# Tuning a minibinder against a HAD family phosphatase

Our target is a HAD family phosphatase from Bacteroidota.

Target sequence: MEMLKGIRNIIFDLGGVLLNIDPKKTIEAFGQLGMEQLIGDKGLTYDHEIFYLMEQGKVSPEEFRNGVRSLLPGVVSDDEIDTAWTAMLIDFPAIRVGLIQKLRADFGIYLFSNTNAIHVTKYQSIFRKQHEFEVSSLFEIAFHSNEIGYRKPTPESFQEIIRLSGINPEESLFIDDSLQNVEGAIACGLKGYWLEPGQKVEGIFQEYL

Starting minibinder: MSEKERRKEVLRFLLGLFRYAYEDEFNELEQKYSEETGLDPGDPKVLALIFEDFFAEFGKENPFYAKLLRAFIEDIQ

A model of the two together, with the target as the first chain:
Amino acid sequence: MEMLKGIRNIIFDLGGVLLNIDPKKTIEAFGQLGMEQLIGDKGLTYDHEIFYLMEQGKVSPEEFRNGVRSLLPGVVSDDEIDTAWTAMLIDFPAIRVGLIQKLRADFGIYLFSNTNAIHVTKYQSIFRKQHEFEVSSLFEIAFHSNEIGYRKPTPESFQEIIRLSGINPEESLFIDDSLQNVEGAIACGLKGYWLEPGQKVEGIFQEYL
Amino acid sequence: MSEKERRKEVLRFLLGLFRYAYEDEFNELEQKYSEETGLDPGDPKVLALIFEDFFAEFGKENPFYAKLLRAFIEDIQ
Repeated sequence: MEMLKGIRNIIFDLGGVLLNIDPKKTIEAFGQLGMEQLIGDKGLTYDHEIFYLMEQGKVSPEEFRNGVRSLLPGVVSDDEIDTAWTAMLIDFPAIRVGLIQKLRADFGIYLFSNTNAIHVTKYQSIFRKQHEFEVSSLFEIAFHSNEIGYRKPTPESFQEIIRLSGINPEESLFIDDSLQNVEGAIACGLKGYWLEPGQKVEGIFQEYL
Repeated sequence: MSEKERRKEVLRFLLGLFRYAYEDEFNELEQKYSEETGLDPGDPKVLALIFEDFFAEFGKENPFYAKLLRAFIEDIQ
């Protein structure tokens, strides 16, 4: 609780902090969709800008889907592509939802996620089905990288959410499971907490459980 | 798109998706193996060590990852 001294606002990451994710499910789903049979001999690069461009809002859902469709010889629907792409989004544990609801009594609560429009639609649906209310009600503002145009850990991303929320960074705690994102937030004047591998966010707020 | 070009782009997409989805872990291993080998972070031999770490564990449960690793190793020769 010493980390909360002087804090008025808490900014949560989404994936790996509030939302359980498993990237293997999406990787394997694209394999099952037809890519496994097409794994070939030679590639020239092992990096693909499309994912990072989606997180900046520079690639639309339709552009992403058409890119995937062009890699497959058969007809693949938007729903099949979206299902594969969103397979990594698992669930919101009820203990974390209850934690946020209790923290809202004492703090301004914000979300800041590196994400894309297809994942945003899906995680909202997962939450609604699981908890039967809108996830947006948990936050003063939910910031999505694809909507603000900047992804963590860039200085622009943190500067923009500070500007849009009007929070005082010296009174605001940023929680993320990526050390690089935490370091980027601290460099922009926020307080930071790195949720280390194996830690659960509910474990660091025991007085609110 | 030709069949050969499609196969190259599929490998690029899947390995790129992996790198994107495990960005932090990938970056840590890249630094570790670059320091251990004395090679630049983007060197194919550094990338091979990284993919071997990830896909050795993942491949125990799904042969898909062994196929990906084999394709990558053949490509960097």

Every structure and binding change here comes from computation, and none from a lab measurement.

## 1. D75->E

Against the target, D75->E makes for a worse predicted binder than our baseline, the best design so far. In the binder's third helix, aspartate hydrogen-bonds to the target's Y46 and G43 backbone. Glutamate, one carbon longer, still meets the target's K42 and G43 but loses Y46. That loss need not be the cause; the longer acid may simply fit this loop poorly.

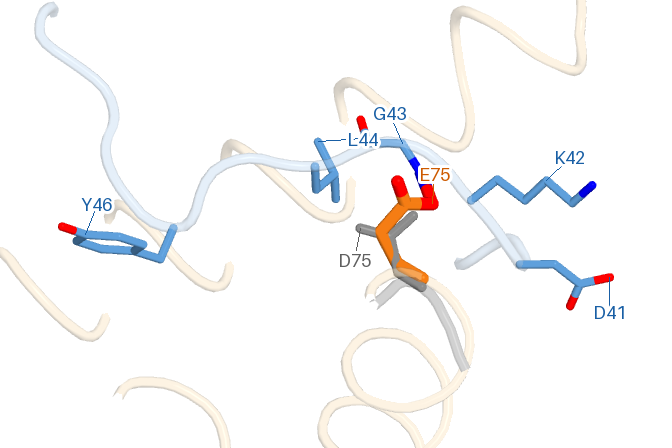
D75->E beside the target's K42, G43 and Y46, with the old side chain gray, the new one orange and target residues blue. In every panel, a dashed line is a polar contact in that particular model; the discussion ignores those that don't recur across predictions.

## 2. R6->Y

R6->Y: a worse binder, by prediction. Early in the first helix, arginine lies against the target's L38 and L71, whereas tyrosine only grazes the target's S70. A rigid ring presumably cannot follow the path of that long, flexible chain, so we keep arginine.

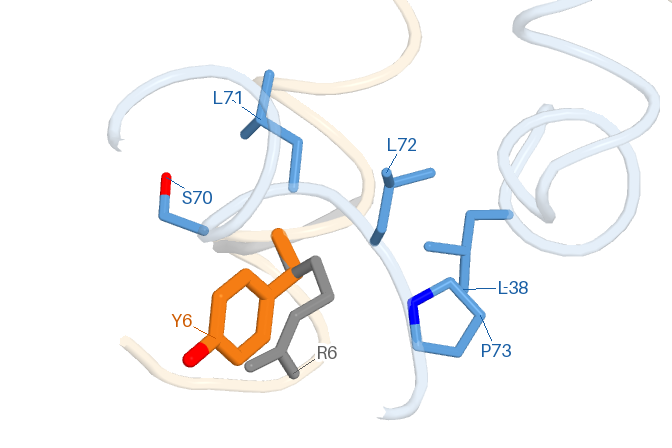
R6->Y near the target's L38, S70 and L71.

## 3. F13->Y and L17->A

A quick pass on F13->Y with L17->A: the pair seems to hurt predicted binding badly. These first-helix residues share a hydrophobic patch around the target's F30 and F51, with the phenylalanine also reaching V68 and L71, and the leucine I27 and W85. The variant cannot be placed reliably on the target. Burying a hydroxyl could be costly, and so could leaving a cavity, but we cannot separate them.

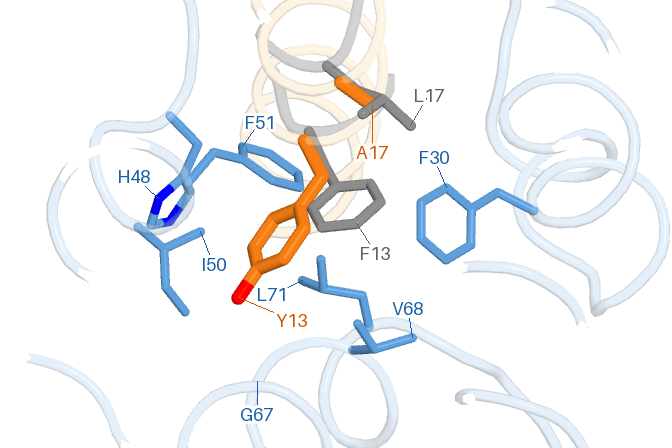
F13->Y and L17->A, with the target's F30, F51, V68 and L71.

## 4. Y20->F and F64->M

Together, Y20->F and F64->M likely make the binder neither tighter nor looser than the baseline. In the first helix, phenylalanine stays against the target's F51, Y52 and E55, giving up the hydrogen bond to E55 and the contact with W85. In the third, methionine keeps its predecessor's neighbors except the target's G31. Hydrophobic bulk may be enough at both sites. The baseline stands.

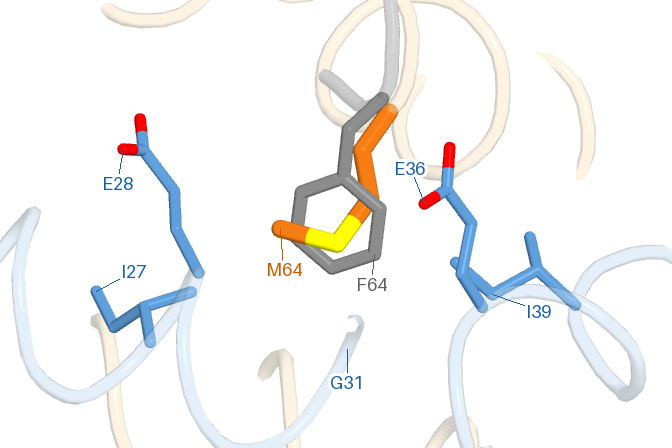
F64->M among the target's I27, E28, G31, E36 and I39.

## 5. D75->A

Think of D75->A as a predicted upgrade to binding. Alanine still touches the target's K42 and G43 without aspartate's hydrogen bonds, while the binder's R19, L47 and F51 settle against the target's Y46. Notice that glutamate also lost the bond to Y46, so that bond cannot explain both outcomes. A small, uncharged residue probably suits this loop better. This becomes our baseline.

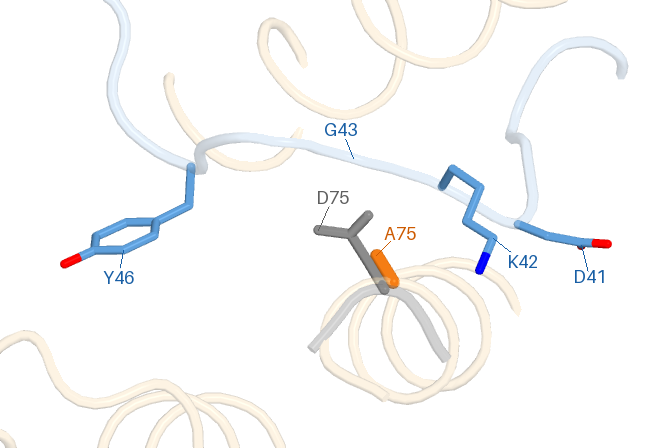
D75->A beside the target's K42, G43 and Y46.

## 6. K8->R and Y22->F

Against the target, K8->R with Y22->F makes for a better predicted binder. Both sit in the first helix. Lysine touched the target's K42 and G43, and arginine keeps only G43. Phenylalanine retains the target's P23 and adds I27, nonpolar company for a nonpolar ring. The binder's R19 also gains a salt bridge to the target's D47. We cannot divide the credit, and both mutations carry forward.

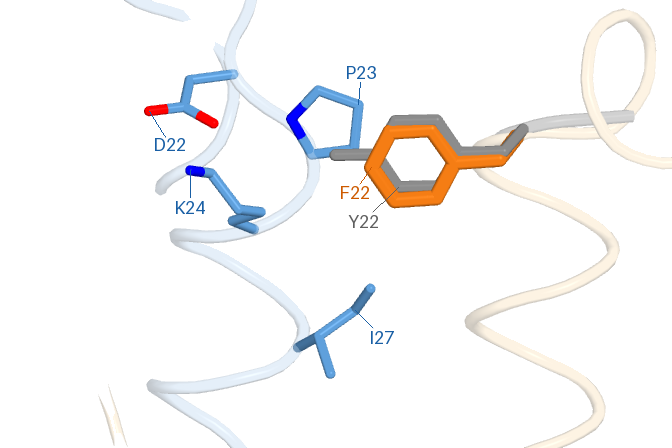
Y22->F next to the target's P23 and I27.

## 7. L15->V and F58->D

L15->V with F58->D: essentially no change in predicted binding. Valine, in the first helix, keeps the target's Y46 and adds L44. Aspartate, in the second, forms a salt bridge with the target's K24, where phenylalanine simply rested. Why no gain? Exposed charges often pair for little net benefit, though the mutations could also offset each other. We keep neither.

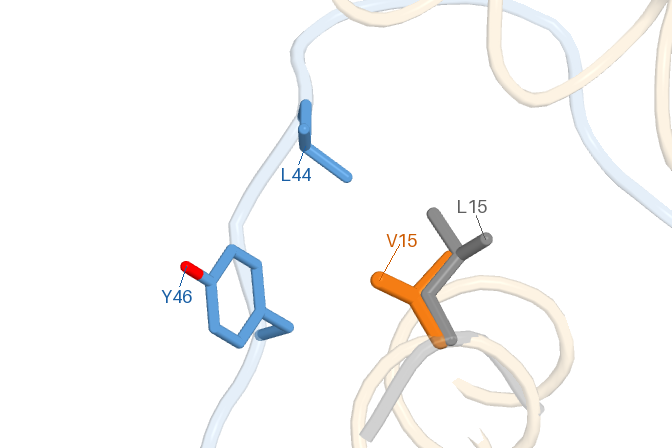
L15->V alongside the target's L44 and Y46.

## 8. R8->L

A quick pass on R8->L: it seems to hurt predicted binding severely. Arginine touched the target's G43, and leucine touches both K42 and G43, so local packing doesn't explain the drop. Elsewhere, the binder's R6 loses its hold on the target's L38 and L71, and the bridge from binder R19 to target D47 disappears. Perhaps a long, positive side chain helps seat this helix. Arginine stays.

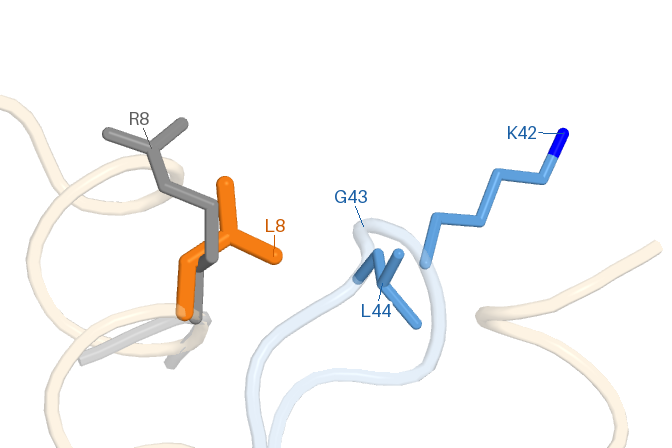
R8->L by the target's K42, G43 and L44.

## 9. R7->L and Y65->F

R7->L and Y65->F likely make the binder tighter than the baseline. In the first helix, leucine trades a hydrogen bond to the target's Q37 backbone for packing against Q37 and I39. In the third, phenylalanine drops the hydrogen bond to the target's E28, stays on I27 and E28, and adds K24. The binder's R8 now pairs with the target's D41. Nonpolar contact may serve better here than those hydrogen bonds, and we adopt both mutations together.

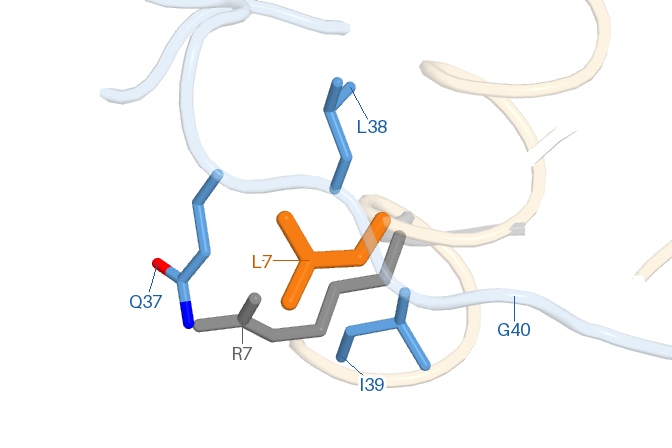
R7->L along the target's Q37, L38, I39 and G40.

## 10. R6->I and L47->I

Think of R6->I with L47->I as a predicted downgrade to binding. By now, arginine hydrogen-bonds to the target's L71 backbone and lies against L71 and P73; isoleucine only brushes L71. In the second helix, either side chain at position 47 meets the target's Y46. Given the earlier tyrosine result, losing arginine is the likelier cause, though this variant doesn't isolate it.

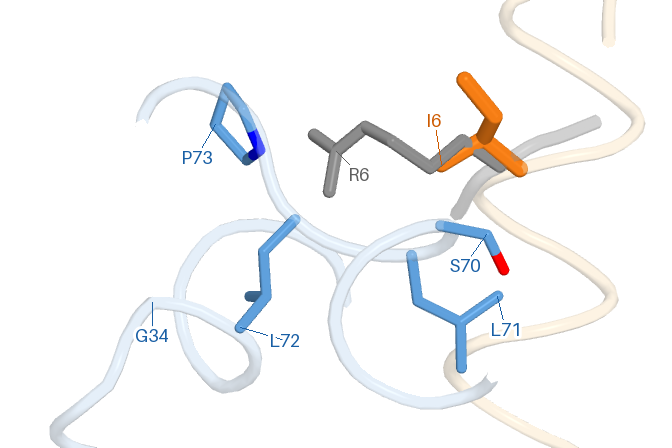
R6->I near the target's L71 and P73.

## 11. R19->Y and F65->P

Against the target, R19->Y with F65->P makes for a far worse predicted binder. In the baseline, the first-helix arginine rests on the target's Y46, and the phenylalanine covers K24, I27 and E28. The variant has no trustworthy bound arrangement to inspect. Proline lacks a backbone NH and could disturb the third helix, but tyrosine may contribute too.

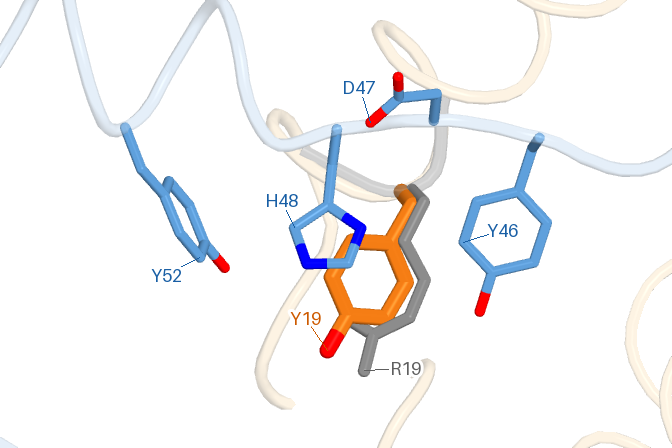
R19->Y with the target's Y46, D47, H48 and Y52.

## 12. D24->E

D24->E: a much worse binder, as modelled. This first-helix aspartate hydrogen-bonds to the target's S178, despite sitting near the like-charged D177. Glutamate escapes that close approach and still touches S178, but the hydrogen bond is gone. The charge is unchanged, so we infer that exact reach matters, and we keep aspartate.

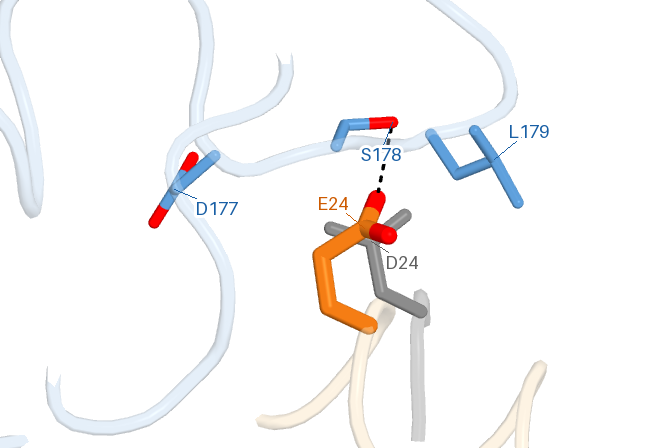
D24->E facing the target's D177, S178 and L179.

## 13. R8->N and Y20->I

A quick pass on R8->N with Y20->I: predicted binding seems to suffer greatly. Asparagine gives up arginine's salt bridge to the target's D41 and its contact with L44, touching only K42. Isoleucine keeps tyrosine's neighbors but cannot hydrogen-bond to the target's E55. The earlier phenylalanine variant lost that bond without apparent cost, so we suspect the missing arginine, the missing ring, or both.

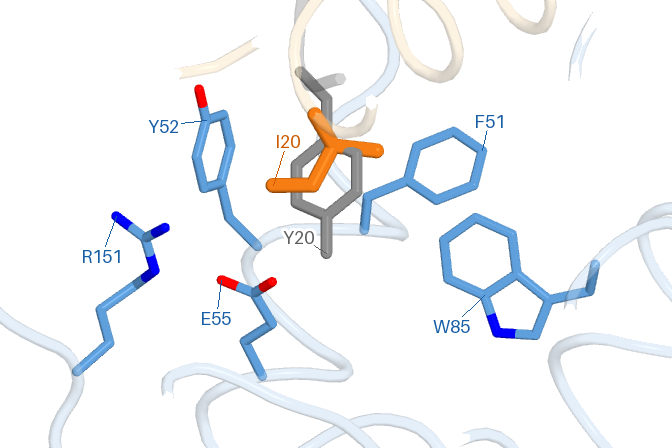
Y20->I among the target's F51, Y52, E55 and W85.

## 14. L11->T and A21->L

L11->T and A21->L likely make the binder tighter than the baseline. Both lie in the first helix. Threonine keeps leucine's contact with the target's L44, adds L38, and hydrogen-bonds to the I39 backbone. At position 21, alanine touched only the target's P23, while leucine also reaches T26, I27 and M88. Anchoring a loop and filling a hydrophobic space could each help. The pair gives our new baseline.

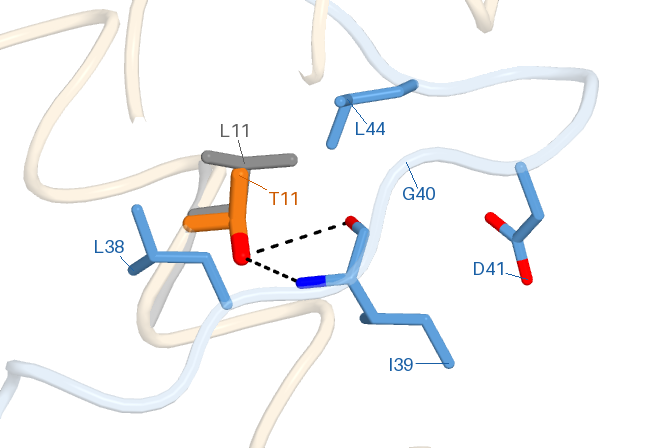
L11->T against the target's L38, I39 and L44.

## 15. L47->R

Think of L47->R as a neutral mutation for predicted binding. Arginine keeps leucine's packing on the target's Y46, hydrogen-bonds to it, and forms a salt bridge with the target's D47. Meanwhile, the binder's R19 loses its own hydrogen bond to that tyrosine, and the binder's R8 loses its bonds to the target's K42 and G43 backbone. Gains and losses may cancel, and leucine stays.

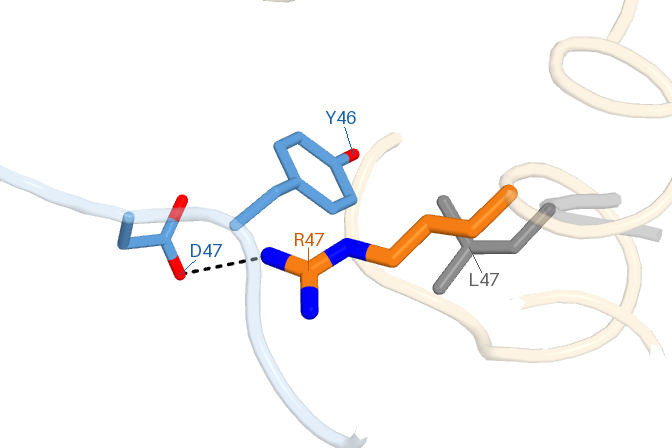
L47->R beside the target's Y46 and D47.

## 16. L47->I and F65->K

Against the target, L47->I with F65->K makes for a far worse predicted binder. Isoleucine still meets the target's Y46. Lysine, however, finds no lasting contact where phenylalanine covered the target's K24, I27 and E28, even with that glutamate on offer. The lost ring is the natural suspect, although isoleucine has appeared only in worse variants and is never tested alone.

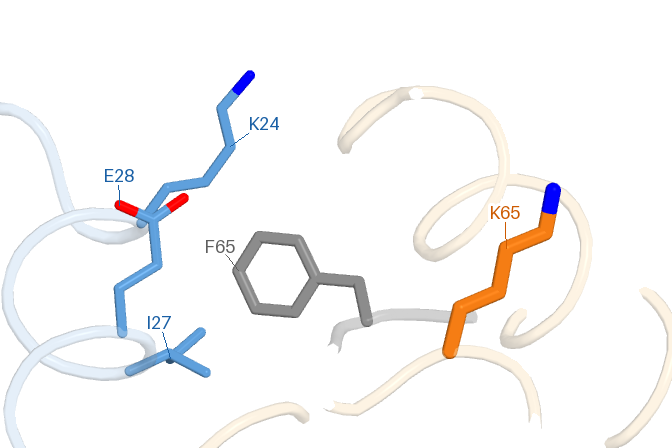
F65->K near the target's K24, I27 and E28.

## What this target wants

Our best design is variant 14, predicted to bind far better than the start. It carries R7->L, K8->R, L11->T, A21->L, Y22->F, Y65->F and D75->A.

Final sequence: MSEKERLREVTRFLLGLFRYLFEDEFNELEQKYSEETGLDPGDPKVLALIFEDFFAEFGKENPFFAKLLRAFIEAIQ

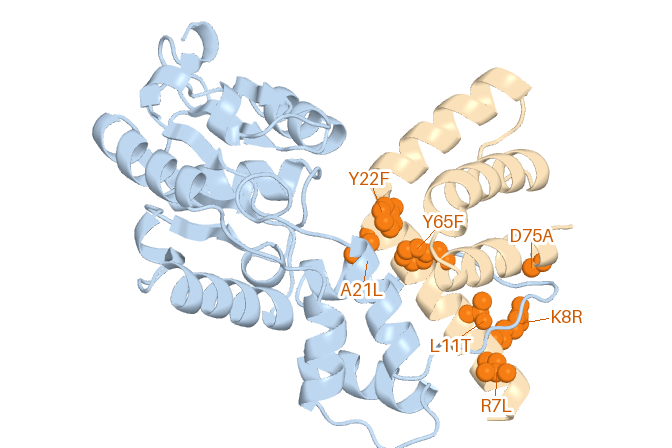
The final complex, with the target pale blue, the binder pale orange and side chains changed from the start as orange spheres.

The predictions favor a hydrophobic face on the first helix: binder F13 and L17 on the target's F30 and F51, a ring at binder position 20 against the target's Y52, and binder L21 and F22 by the target's P23. In the third helix, they favor phenylalanine at 65, over the target's I27, and alanine rather than an acid at 75.

Around that core, the favored polar residues are specific. Binder R6 reaches the target's L71 backbone, binder R8 the target's D41, and binder D24 the target's S178. Binder T11 and L7 sit along the target's loop at I39, though each arrived with a partner mutation.

The predictions argue against replacing either of those arginines, lengthening the aspartate, weakening the hydrophobic core, or putting proline or lysine at binder position 65. And the salt bridges introduced from binder positions 47 and 58 come with no predicted gain, so an extra contact alone is no reason to keep a mutation.